# Substitutions in a nanobody directed at a Chlorobiaceae phosphatase

A protein surface that mixes exposed hydrophobic groups with acidic and basic side chains poses a problem of balance: a binder has to cover the nonpolar patches without leaving polar groups cut off from both water and a partner. The site considered here, formed by helices and loops of serine/threonine-protein phosphatase 1 from Chlorobiaceae, is such a surface. The binder is a nanobody (VHH) of 115 residues. All complexes are modelled, and all binding outcomes are predictions drawn from them rather than measurements.

Target sequence: MTTDNPPIQAQQRIIAIGDIHGCPHTLDALLRKISPQQEDLLVFLGDYIDRGPSTRETIDRLIELRDTMQCCFIMGNHEQMLIDSLERADPSVWLDNGGTATLASYNLEDPSQIPARHLDFIRSCSYFHETPEFIFVHGGLDPEMTVRDNLAFLQPQAYCWMRRHLEPQFLQQSSKRWEKTVVCAHTPTEEVILHERLISIDTGCVYTNRIGLGKLTAVVLPERHILQEKNLDIESA

Starting design: QLQLVESGGGLVQAGGSMRLSCAASRNSDFIPDGWHRQAPGKQRELVAKINEDGAYYADSVKGRFTISRDNTKNTVYLQMNSLKVEDTAVYYCAAGPVFGSEEYWGQGTQVTVSS

Structure prediction before any mutation:
């Protein structure tokens, strides 16, 4: 005789992936470790372009994943810098921040000549994605404002650049005003941050010459399980 | 290099008013958009932020302080009314690469509210 148990609510498995920066072979290897299934939601946390060797191939791979899996693509500050460069016809800030590697991967000197399919993909990225338990942004949110107040009062572009939540006073458990967990990337750290209200998973994939970095990290939610892959796109000398 | 220069601080009696200004040393790259403060023995805290759509205020200053901006001068202001002794602090303005991201700070200006 079965007992009358409450129904188990289906929770979609969510897999968030940190800054790729033009490293598609590392991404592929990490995805093999994850073995994502058709019902999973893949959330890419931004910074797909710049610095690494293979931006063109990275964007091709992400478009393929978009077309075959459930995906959400968050806007990174590097995607925003490229878009701003095109709108202002001045690429200098973007180029100073690693945009030359992106141009090299296309064999181009002019970012306006990047294929329209790739520019459309980049422009289509969202500044955030929200579930009942989590909010996904590239950089972070202001820790002195609720999630609701961040979304109501800040320009979405601020989410791409935010680092204030990583100041020491805010890494203590009760110091943030967030009513749900923020999942973000943008600021490389040697170890992931897994706190009740903050999950930060940029482990500096592209920075193979920095001690403790050079890894691409994914987190499986809601379980908060970490998977990592050491960079396979950049040879250390 | 970008420098943020605060001005307008000083001594004021409780119940009085004061206006702070903050200007960026060079045009356009980072726009001052926020005020923070640090009272003696306390951590720095948000006071106000402003963007194109409006302003956000900490609960402790709502209705008493007003943030405003002059984009032609790259200057942000904080009008402080009905000042209380607990408003005594060093006030810092902030800027970032986009509004609200706040990566650069001024040297601060002292505000002292006497009873």
């Amino acid at each position: 005789m079965t007992t009358d148990n409450p129904p188990i609510q289906a929770q979609q498995r969510i897999i968030a992936i940190g800054d790729i920066h033009g490293c598609p072979h590392t991404l592929d290897a990490l995805l093999r470790k994850i073995s994502p299934q058709q019902e999973d939601l893949l959330v890419f946390l931004g910074d797909y372009i710049d610095r690494g060797p293979s931006t063109r191939e990275t964007i091709d791979r992400l478009i393929e994943l978009r077309d075959t899996m459930q995906c959400c693509f968050i806007m990174g500050n590097h995607e925003q810098m490229l878009i701003d460069s095109l709108e202002r016809a001045d690429p200098s800030v973007w180029l100073d921040n690693g945009g030359t590697a992106t141009l090299a991967s296309y064999n181009l000197e002019d970012p306006s000549q990047i294929p329209a399919r790739h520019l459309d993909f980049i422009r289509s990225c969202s500044y955030f994605h929200e579930t009942p338990e989590f909010i996904f942004v590239h950089g972070g949110l202001d820790p002195e404002m609720t999630v609701r107040d961040n979304l109501a009062f800040l320009q979405p572009q601020a989410y791409c650049w935010m680092r204030r939540h990583l100041e020491p006073q805010f890494l203590q458990q009760s110091s943030k005003r967030w009513e749900k967990t923020v999942v973000c990337a943008h600021t490389p750290t040697e170890e992931v941050i897994l706190h009740e209200r903050l999950i930060s998973i940029d482990t500096g994939c592209v920075y193979t010459n920095r001690i403790g970095l050079g890894k691409l990290t994914a987190v499986v939610l809601p379980e908060r399980h970490i998977l990592q892959e050491k960079n396979l796109d950049i040879e250390s000398a | 290099q970008l420098q943020l220069v605060e001005s307008g601080g000083g001594l004021v009696q409780a119940g009085g008013s004061m206006r702070l200004s903050c200007a960026a040393s060079r045009n356009s790259d980072f726009i001052p958009d926020g005020w923070h403060r640090q009272a003696p023995g306390k951590q720095r805290e948000l006071v106000a932020k402003i963007n194109e759509d409006g302003a956000y205020y900490a609960d402790s200053v709502k209705g008493r302080f007003t943030i405003s901006r002059d984009n032609t001068k790259n200057t942000v202001y904080l009008q402080m009314n009905s000042l209380k002794v607990e408003d005594t602090a060093v006030y810092y303005c902030a800027a970032g690469p986009v509004f609200g991201s706040e990566e650069y700070w001024g040297q601060g200006t002292q505000v002292t509210v006497s009873s």

Numbering is sequential along each chain and follows no antibody scheme. Each candidate is made from, and compared with, the running best, which is initially the starting design.

## 1. A55S and Y56H

For A55S with Y56H, the model expects binding to fall sharply. In the binder's CDR2, Ala55 only grazes target Phe153, whereas Tyr56 lies against target Met145, Asp149 and Phe153 and hydrogen-bonds to Arg177. The candidate has no reliable pose. The smaller, more polar histidine may cover this patch poorly, although its effect cannot be separated from the serine's. Neither substitution is kept.

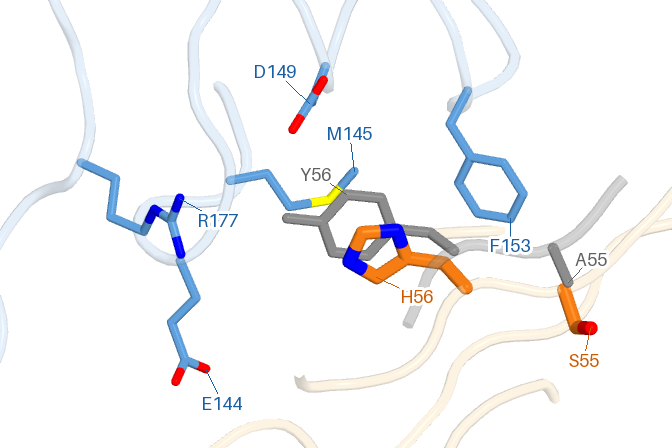
Y56H and A55S, with old side chains in gray, new ones in orange, and target Glu144, Met145, Asp149, Phe153 and Arg177 in blue. These views use one predicted model apiece and draw its polar contacts as dashes; some don't hold up in repeat predictions, and the text doesn't count them.

## 2. S101D

The S101D change seems to hurt predicted binding severely. Ser101, in CDR3, rests against target Trp161, and with aspartate there the binder cannot be placed with confidence. A plausible cause is the cost of stripping water from a carboxylate beside an indole ring. Ser101 stays.

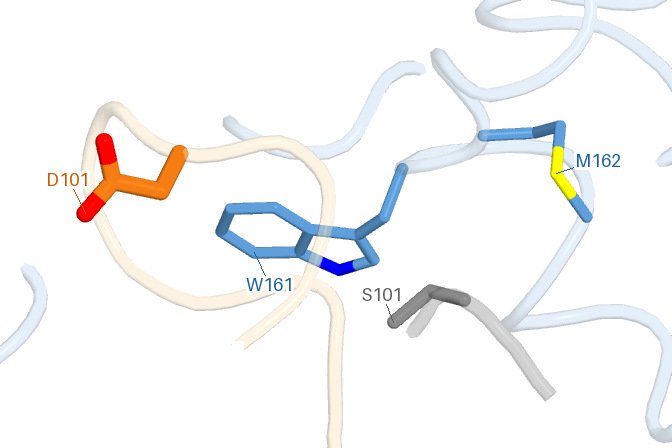
S101D laid onto the earlier design's pose, beside target Trp161 and Met162.

## 3. P97N

Variant P97N has much lower predicted affinity than the running best. The ring of CDR3 Pro97 also lies against target Trp161, and no dependable pose emerges with asparagine. The substitution removes both a nonpolar surface and a restraint on the loop backbone, either of which could matter. Pro97 is retained.

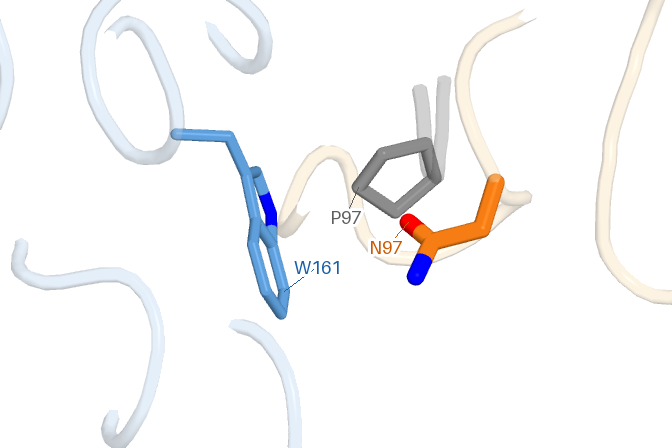
P97N superimposed on the earlier design's pose, with target Trp161.

## 4. K49Y, P97D and E103W

The K49Y, P97D and E103W variant is predicted to bind the target far worse. In the running best, CDR2 Lys49 touches target Met145 and forms a salt bridge with Asp142, though it sits near the like-charged Arg164. CDR3 Glu103 pairs with target Arg163. The candidate gives up both bridging charges and the proline against target Trp161, and its placement is uncertain. No single substitution can be blamed, and all are dropped.

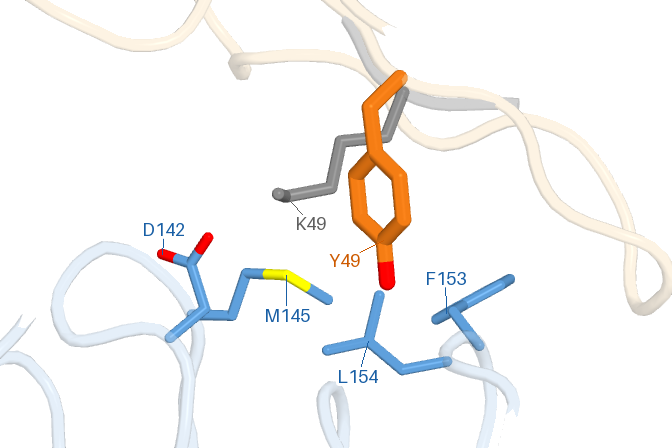
K49Y laid onto the earlier design's pose, among target Asp142, Met145, Phe153 and Leu154.

## 5. N51D, F99L and G100A

For N51D, F99L and G100A together, the model expects a steep fall in binding. CDR2 Asn51 hydrogen-bonds to the backbone of target Phe153. In CDR3, Phe99 leans on target Gln155, and Gly100 skims target Ala158 and Met162. Aspartate lacks asparagine's side-chain hydrogen-bond donor, and alanine restricts a backbone more than glycine does, but without a trustworthy pose these remain possible causes only. The candidate is set aside.

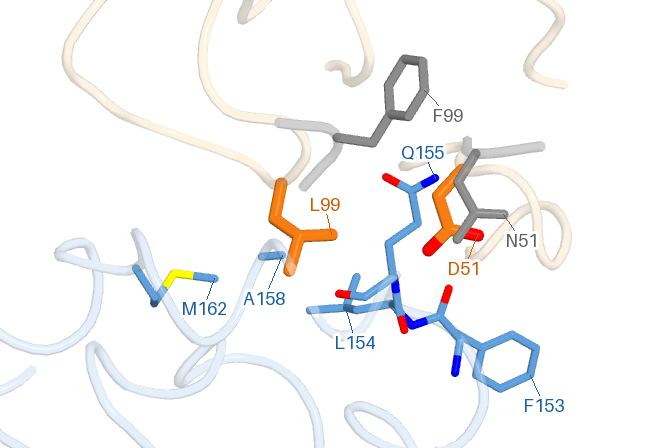
F99L and N51D on the earlier design's pose, with target Phe153, Leu154, Gln155, Ala158 and Met162.

## 6. N51L

The N51L change seems to hurt predicted binding, though less drastically. Leucine is close to asparagine in size, but its side chain cannot hydrogen-bond to the backbone of target Phe153, and the model settles on no firm pose. Both replacements at this position remove the amide, which suggests that the group itself is useful. Asn51 stays.

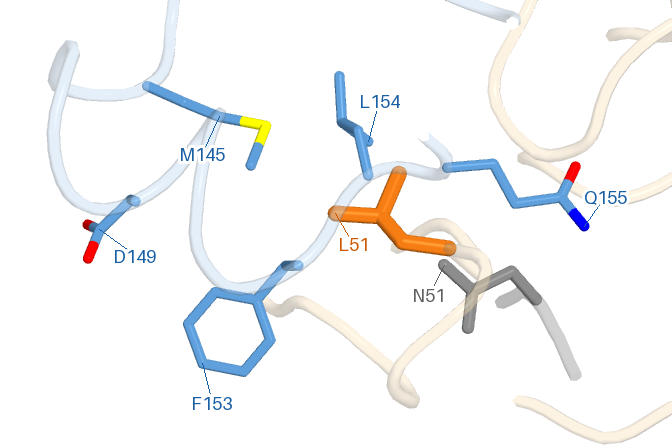
N51L laid onto the earlier design's pose, near target Met145, Asp149, Phe153, Leu154 and Gln155.

## 7. E52D

Variant E52D has a predicted affinity similar to that of the running best. CDR2 Glu52 makes no persistent contact, and Asp52 merely brushes target Gln155. Shortening a peripheral side chain while keeping its charge appears to matter little. The running best is unchanged.

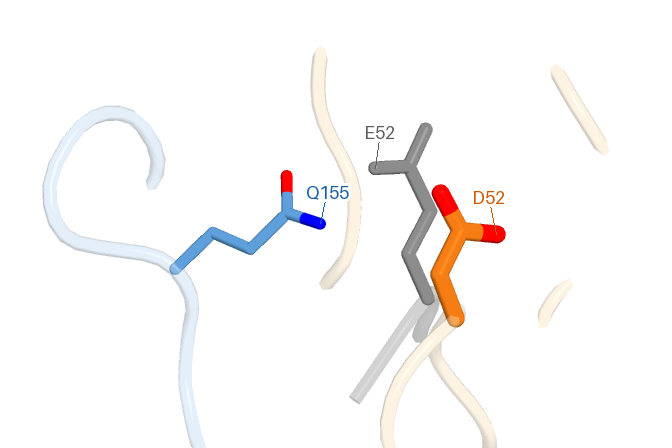
E52D beside target Gln155.

## 8. F30Y, P97D and E102D

The F30Y, P97D and E102D variant is expected to bind the target much worse. CDR1 Phe30 has no lasting contact, while CDR3 Glu102 forms a salt bridge with target Arg164 close to the like-charged Asp142. The candidate yields no convincing pose. A shorter acid may reach the arginine less easily, but losing binder Pro97 could be enough, given the result for P97N. None of the substitutions is carried forward.

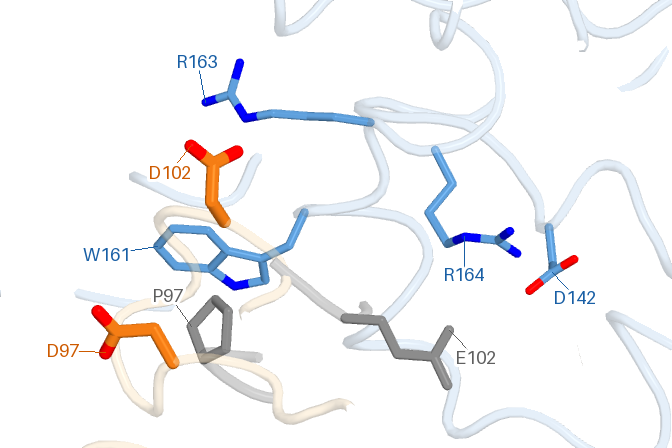
E102D and P97D on the earlier design's pose, with target Asp142, Trp161, Arg163 and Arg164.

## 9. F99R

For F99R, the model expects binding to rise substantially. Binder Phe99 rests on target Gln155, whereas Arg99 makes only glancing contact with target Gln155 and Ala158, so the contacts do not explain the gain. A flexible, well-hydrated side chain may suit this part of CDR3 better than a phenyl ring. This candidate becomes the running best.

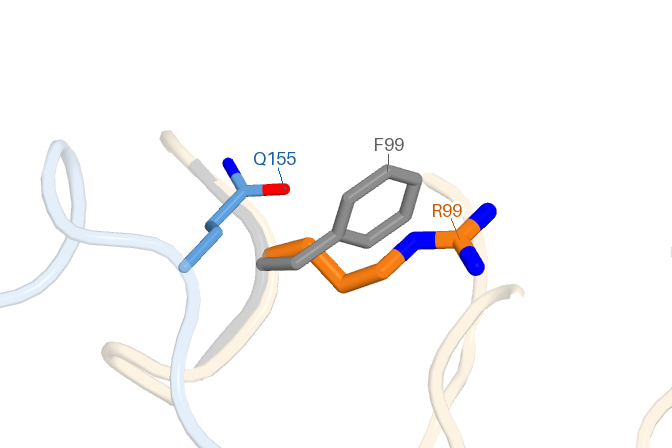
F99R next to target Gln155.

## 10. R99Y and G100L

The combined R99Y and G100L change seems to hurt predicted binding badly. Both binder residues touch the target only lightly, Arg99 at Gln155 and Ala158, and Gly100 at Leu154, Ala158 and Met162. The new complex cannot be modelled reliably. Restoring an aromatic ring may undo the benefit of arginine, and leucine may crowd the loop. Both substitutions are discarded.

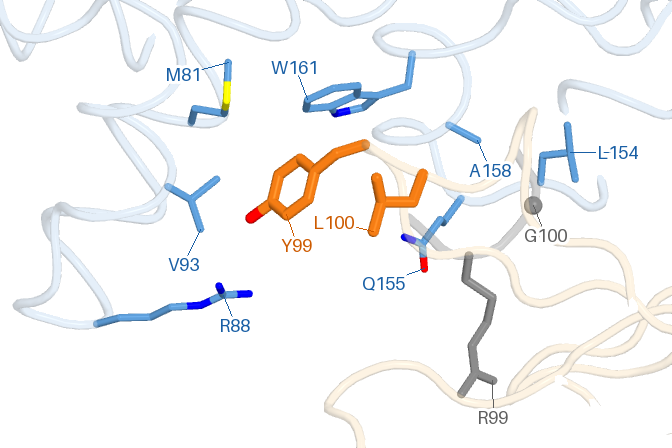
R99Y and G100L on the earlier design's pose, with target Met81, Arg88, Val93, Leu154, Gln155, Ala158 and Trp161.

## 11. Y56N, P97A and R99K

The variant carrying Y56N, P97A and R99K has far lower computed affinity than the running best. In that design, binder Tyr56 covers target Met145, Asp149 and Phe153, with its hydrogen bond now directed to Asp149. The candidate has no well-defined pose. Lysine preserves the charge at position 99, so losing the tyrosine ring and the proline against target Trp161 seems the likelier cause, though neither is isolated. The running best stands.

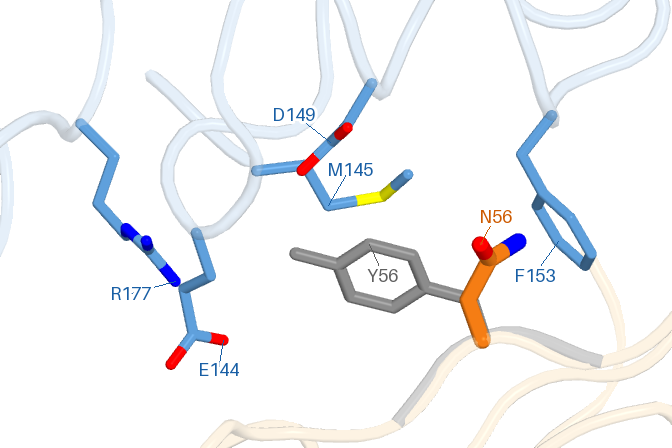
Y56N laid onto the earlier design's pose, with target Glu144, Met145, Asp149, Phe153 and Arg177.

## 12. Y56F and S101Y

The Y56F and S101Y variant is predicted to bind the target far worse. Binder Phe56 keeps the tyrosine's packing but cannot hydrogen-bond to target Asp149, and binder Tyr101 loses the serine's contact with target Trp161.

The pose also shifts. Binder Lys49 loses its salt bridge to target Asp142 and its contact with Phe153, binder Asn51 moves its hydrogen bond from the backbone of target Phe153 to that of Ala152, and binder Pro97 picks up target Ala158. The missing hydroxyl, the added bulk or both could be responsible, and neither substitution is kept.

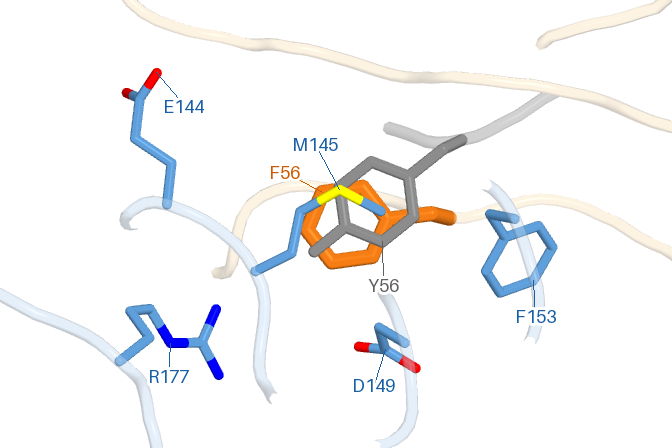
Y56F among target Glu144, Met145, Asp149, Phe153 and Arg177.

## 13. E52D and D53R

For E52D with D53R, the model expects binding to rise. Neither original CDR2 residue engages the target steadily. Asp52 again just reaches target Gln155, but Arg53 lies against target Phe153 and hydrogen-bonds to the backbone of Leu151, Ala152 and Leu154. Meanwhile, binder Lys49 loses contact with target Leu154.

Because E52D alone made little difference in an earlier background, D53R probably supplies the gain. The target passes from helix into loop here, and exposed carbonyls at a helix end are natural partners for a guanidinium group. Both substitutions join F99R in the running best.

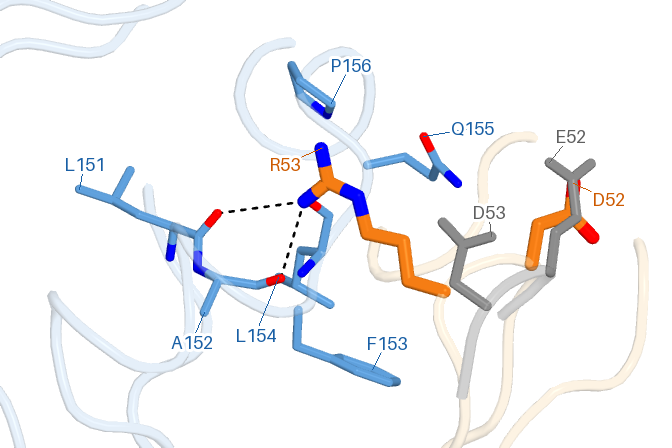
D53R and E52D with target Leu151, Ala152, Phe153, Leu154, Gln155 and Pro156.

## 14. V98I

The V98I change seems to hurt modelled binding greatly. CDR3 Val98 nestles against target Gln157, Ala158 and Trp161, whereas Ile98 only grazes target Gln155. Binder Arg99 also comes near the like-charged target Arg88, while binder Glu102 is no longer close to target Asp142. The loss of packing on adding a single methylene suggests that valine already fills the available space. Val98 stays.

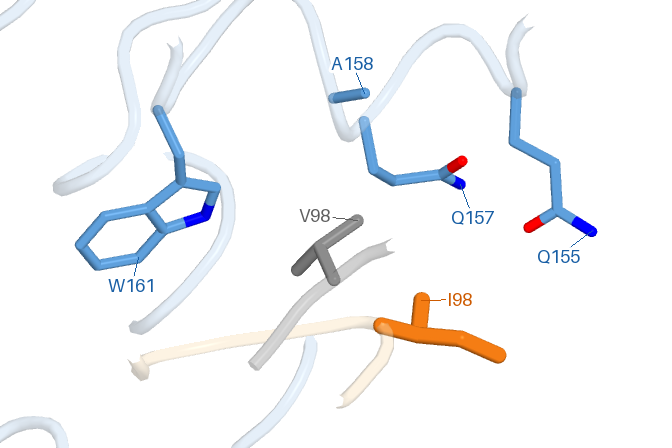
V98I with target Gln155, Gln157, Ala158 and Trp161.

## 15. G100T

Variant G100T has much lower predicted affinity than the running best. The light contacts of binder position 100 move from target Leu154, Ala158 and Met162 to target Val93 and Trp161. In CDR2, Lys49 and Asn51 no longer pack against target Phe153, and Tyr56 trades its hydrogen bond to target Asp149 for one to the backbone of Glu144. New contacts of binder Leu46 with target Met145, and of binder Lys49 with target Leu154, apparently do not compensate. In this loop context, threonine seems to disturb the seating of the wider interface, and it is not adopted.

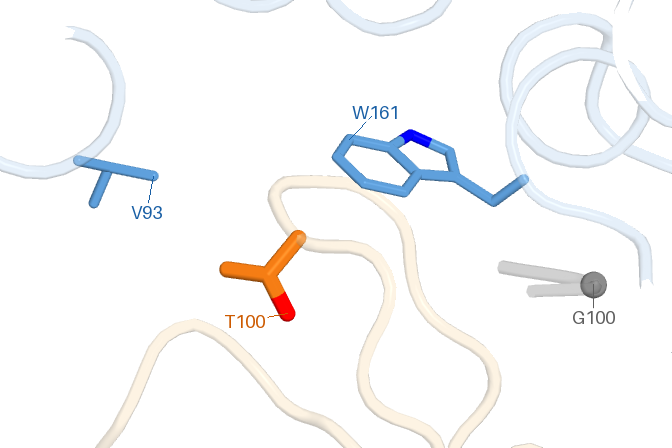
G100T with target Val93 and Trp161, the old binder laid onto the new pose.

## 16. G96F, G100T and S101G

The G96F, G100T and S101G variant is predicted to bind the target better. In CDR3, Phe96 lies against target Arg164, where glycine had no stable contact. Thr100 now packs against target Val93, and Gly101 retains only a light touch on target Trp161. Elsewhere, the backbone of binder Val98 gains a hydrogen bond to target Trp161, and framework Asp59 forms a salt bridge with target Arg177. Binder Glu102 leaves the vicinity of target Asp142, although binder Arg99 approaches target Arg88.

Since G100T alone is strongly unfavorable, its effect depends on one or both accompanying substitutions. Glycine at 101 may restore flexibility lost at 100, or the phenyl ring may brace the loop against the target arginine. All three substitutions are kept.

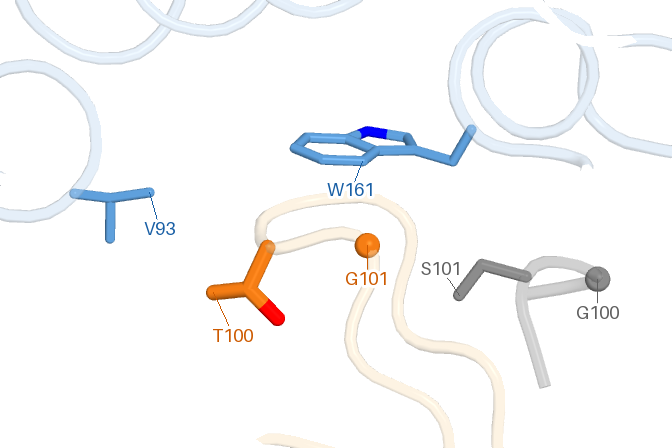
G100T and S101G with target Val93 and Trp161, the old binder laid onto the new pose.

## Final design and preferences of the site

Candidate 16 is the overall best, carrying E52D, D53R, G96F, F99R, G100T and S101G. It is predicted to bind far better than the starting design, and its interface is modelled with confidence.

Final design: QLQLVESGGGLVQAGGSMRLSCAASRNSDFIPDGWHRQAPGKQRELVAKINDRGAYYADSVKGRFTISRDNTKNTVYLQMNSLKVEDTAVYYCAAFPVRTGEEYWGQGTQVTVSS

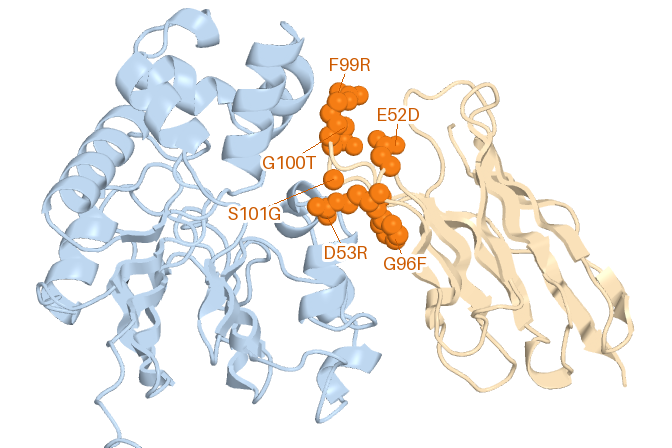
The whole final complex, with the target in pale blue, the binder in pale orange and side chains that differ from the start as orange spheres.

The predictions favor a CDR2 gathered around target Phe153, which binder Lys49, Asn51, Arg53 and Tyr56 all contact. The preferred side chains combine packing with hydrogen bonding: an amide at 51 and an arginine at 53 for the target backbone, and a tyrosine at 56 for target Met145 and Asp149. Position 52 accepts either acid. The framework adds support, with Gln43, Leu46 and Asp59 meeting target Gln169, Glu144 and Arg177, respectively.

In CDR3, the predictions favor valine at 98 against the target helix bearing Gln157, Ala158 and Trp161. They favor proline at 97, perhaps for loop shape, since it is not among the main final contacts. Arginine is preferred to phenylalanine at 99, even though it ends up beside target Arg88. Binder Phe96, Thr100 and Gly101 are supported as a set, reaching target Arg164 and Val93 while keeping position 101 small and neutral.

The predictions argue against an acid at 101, asparagine at 97, isoleucine at 98, leucine at 51, and threonine at 100 on its own. Replacing Tyr56 or placing a bulky residue at 101 also looks unfavorable, although that evidence comes only from combined substitutions.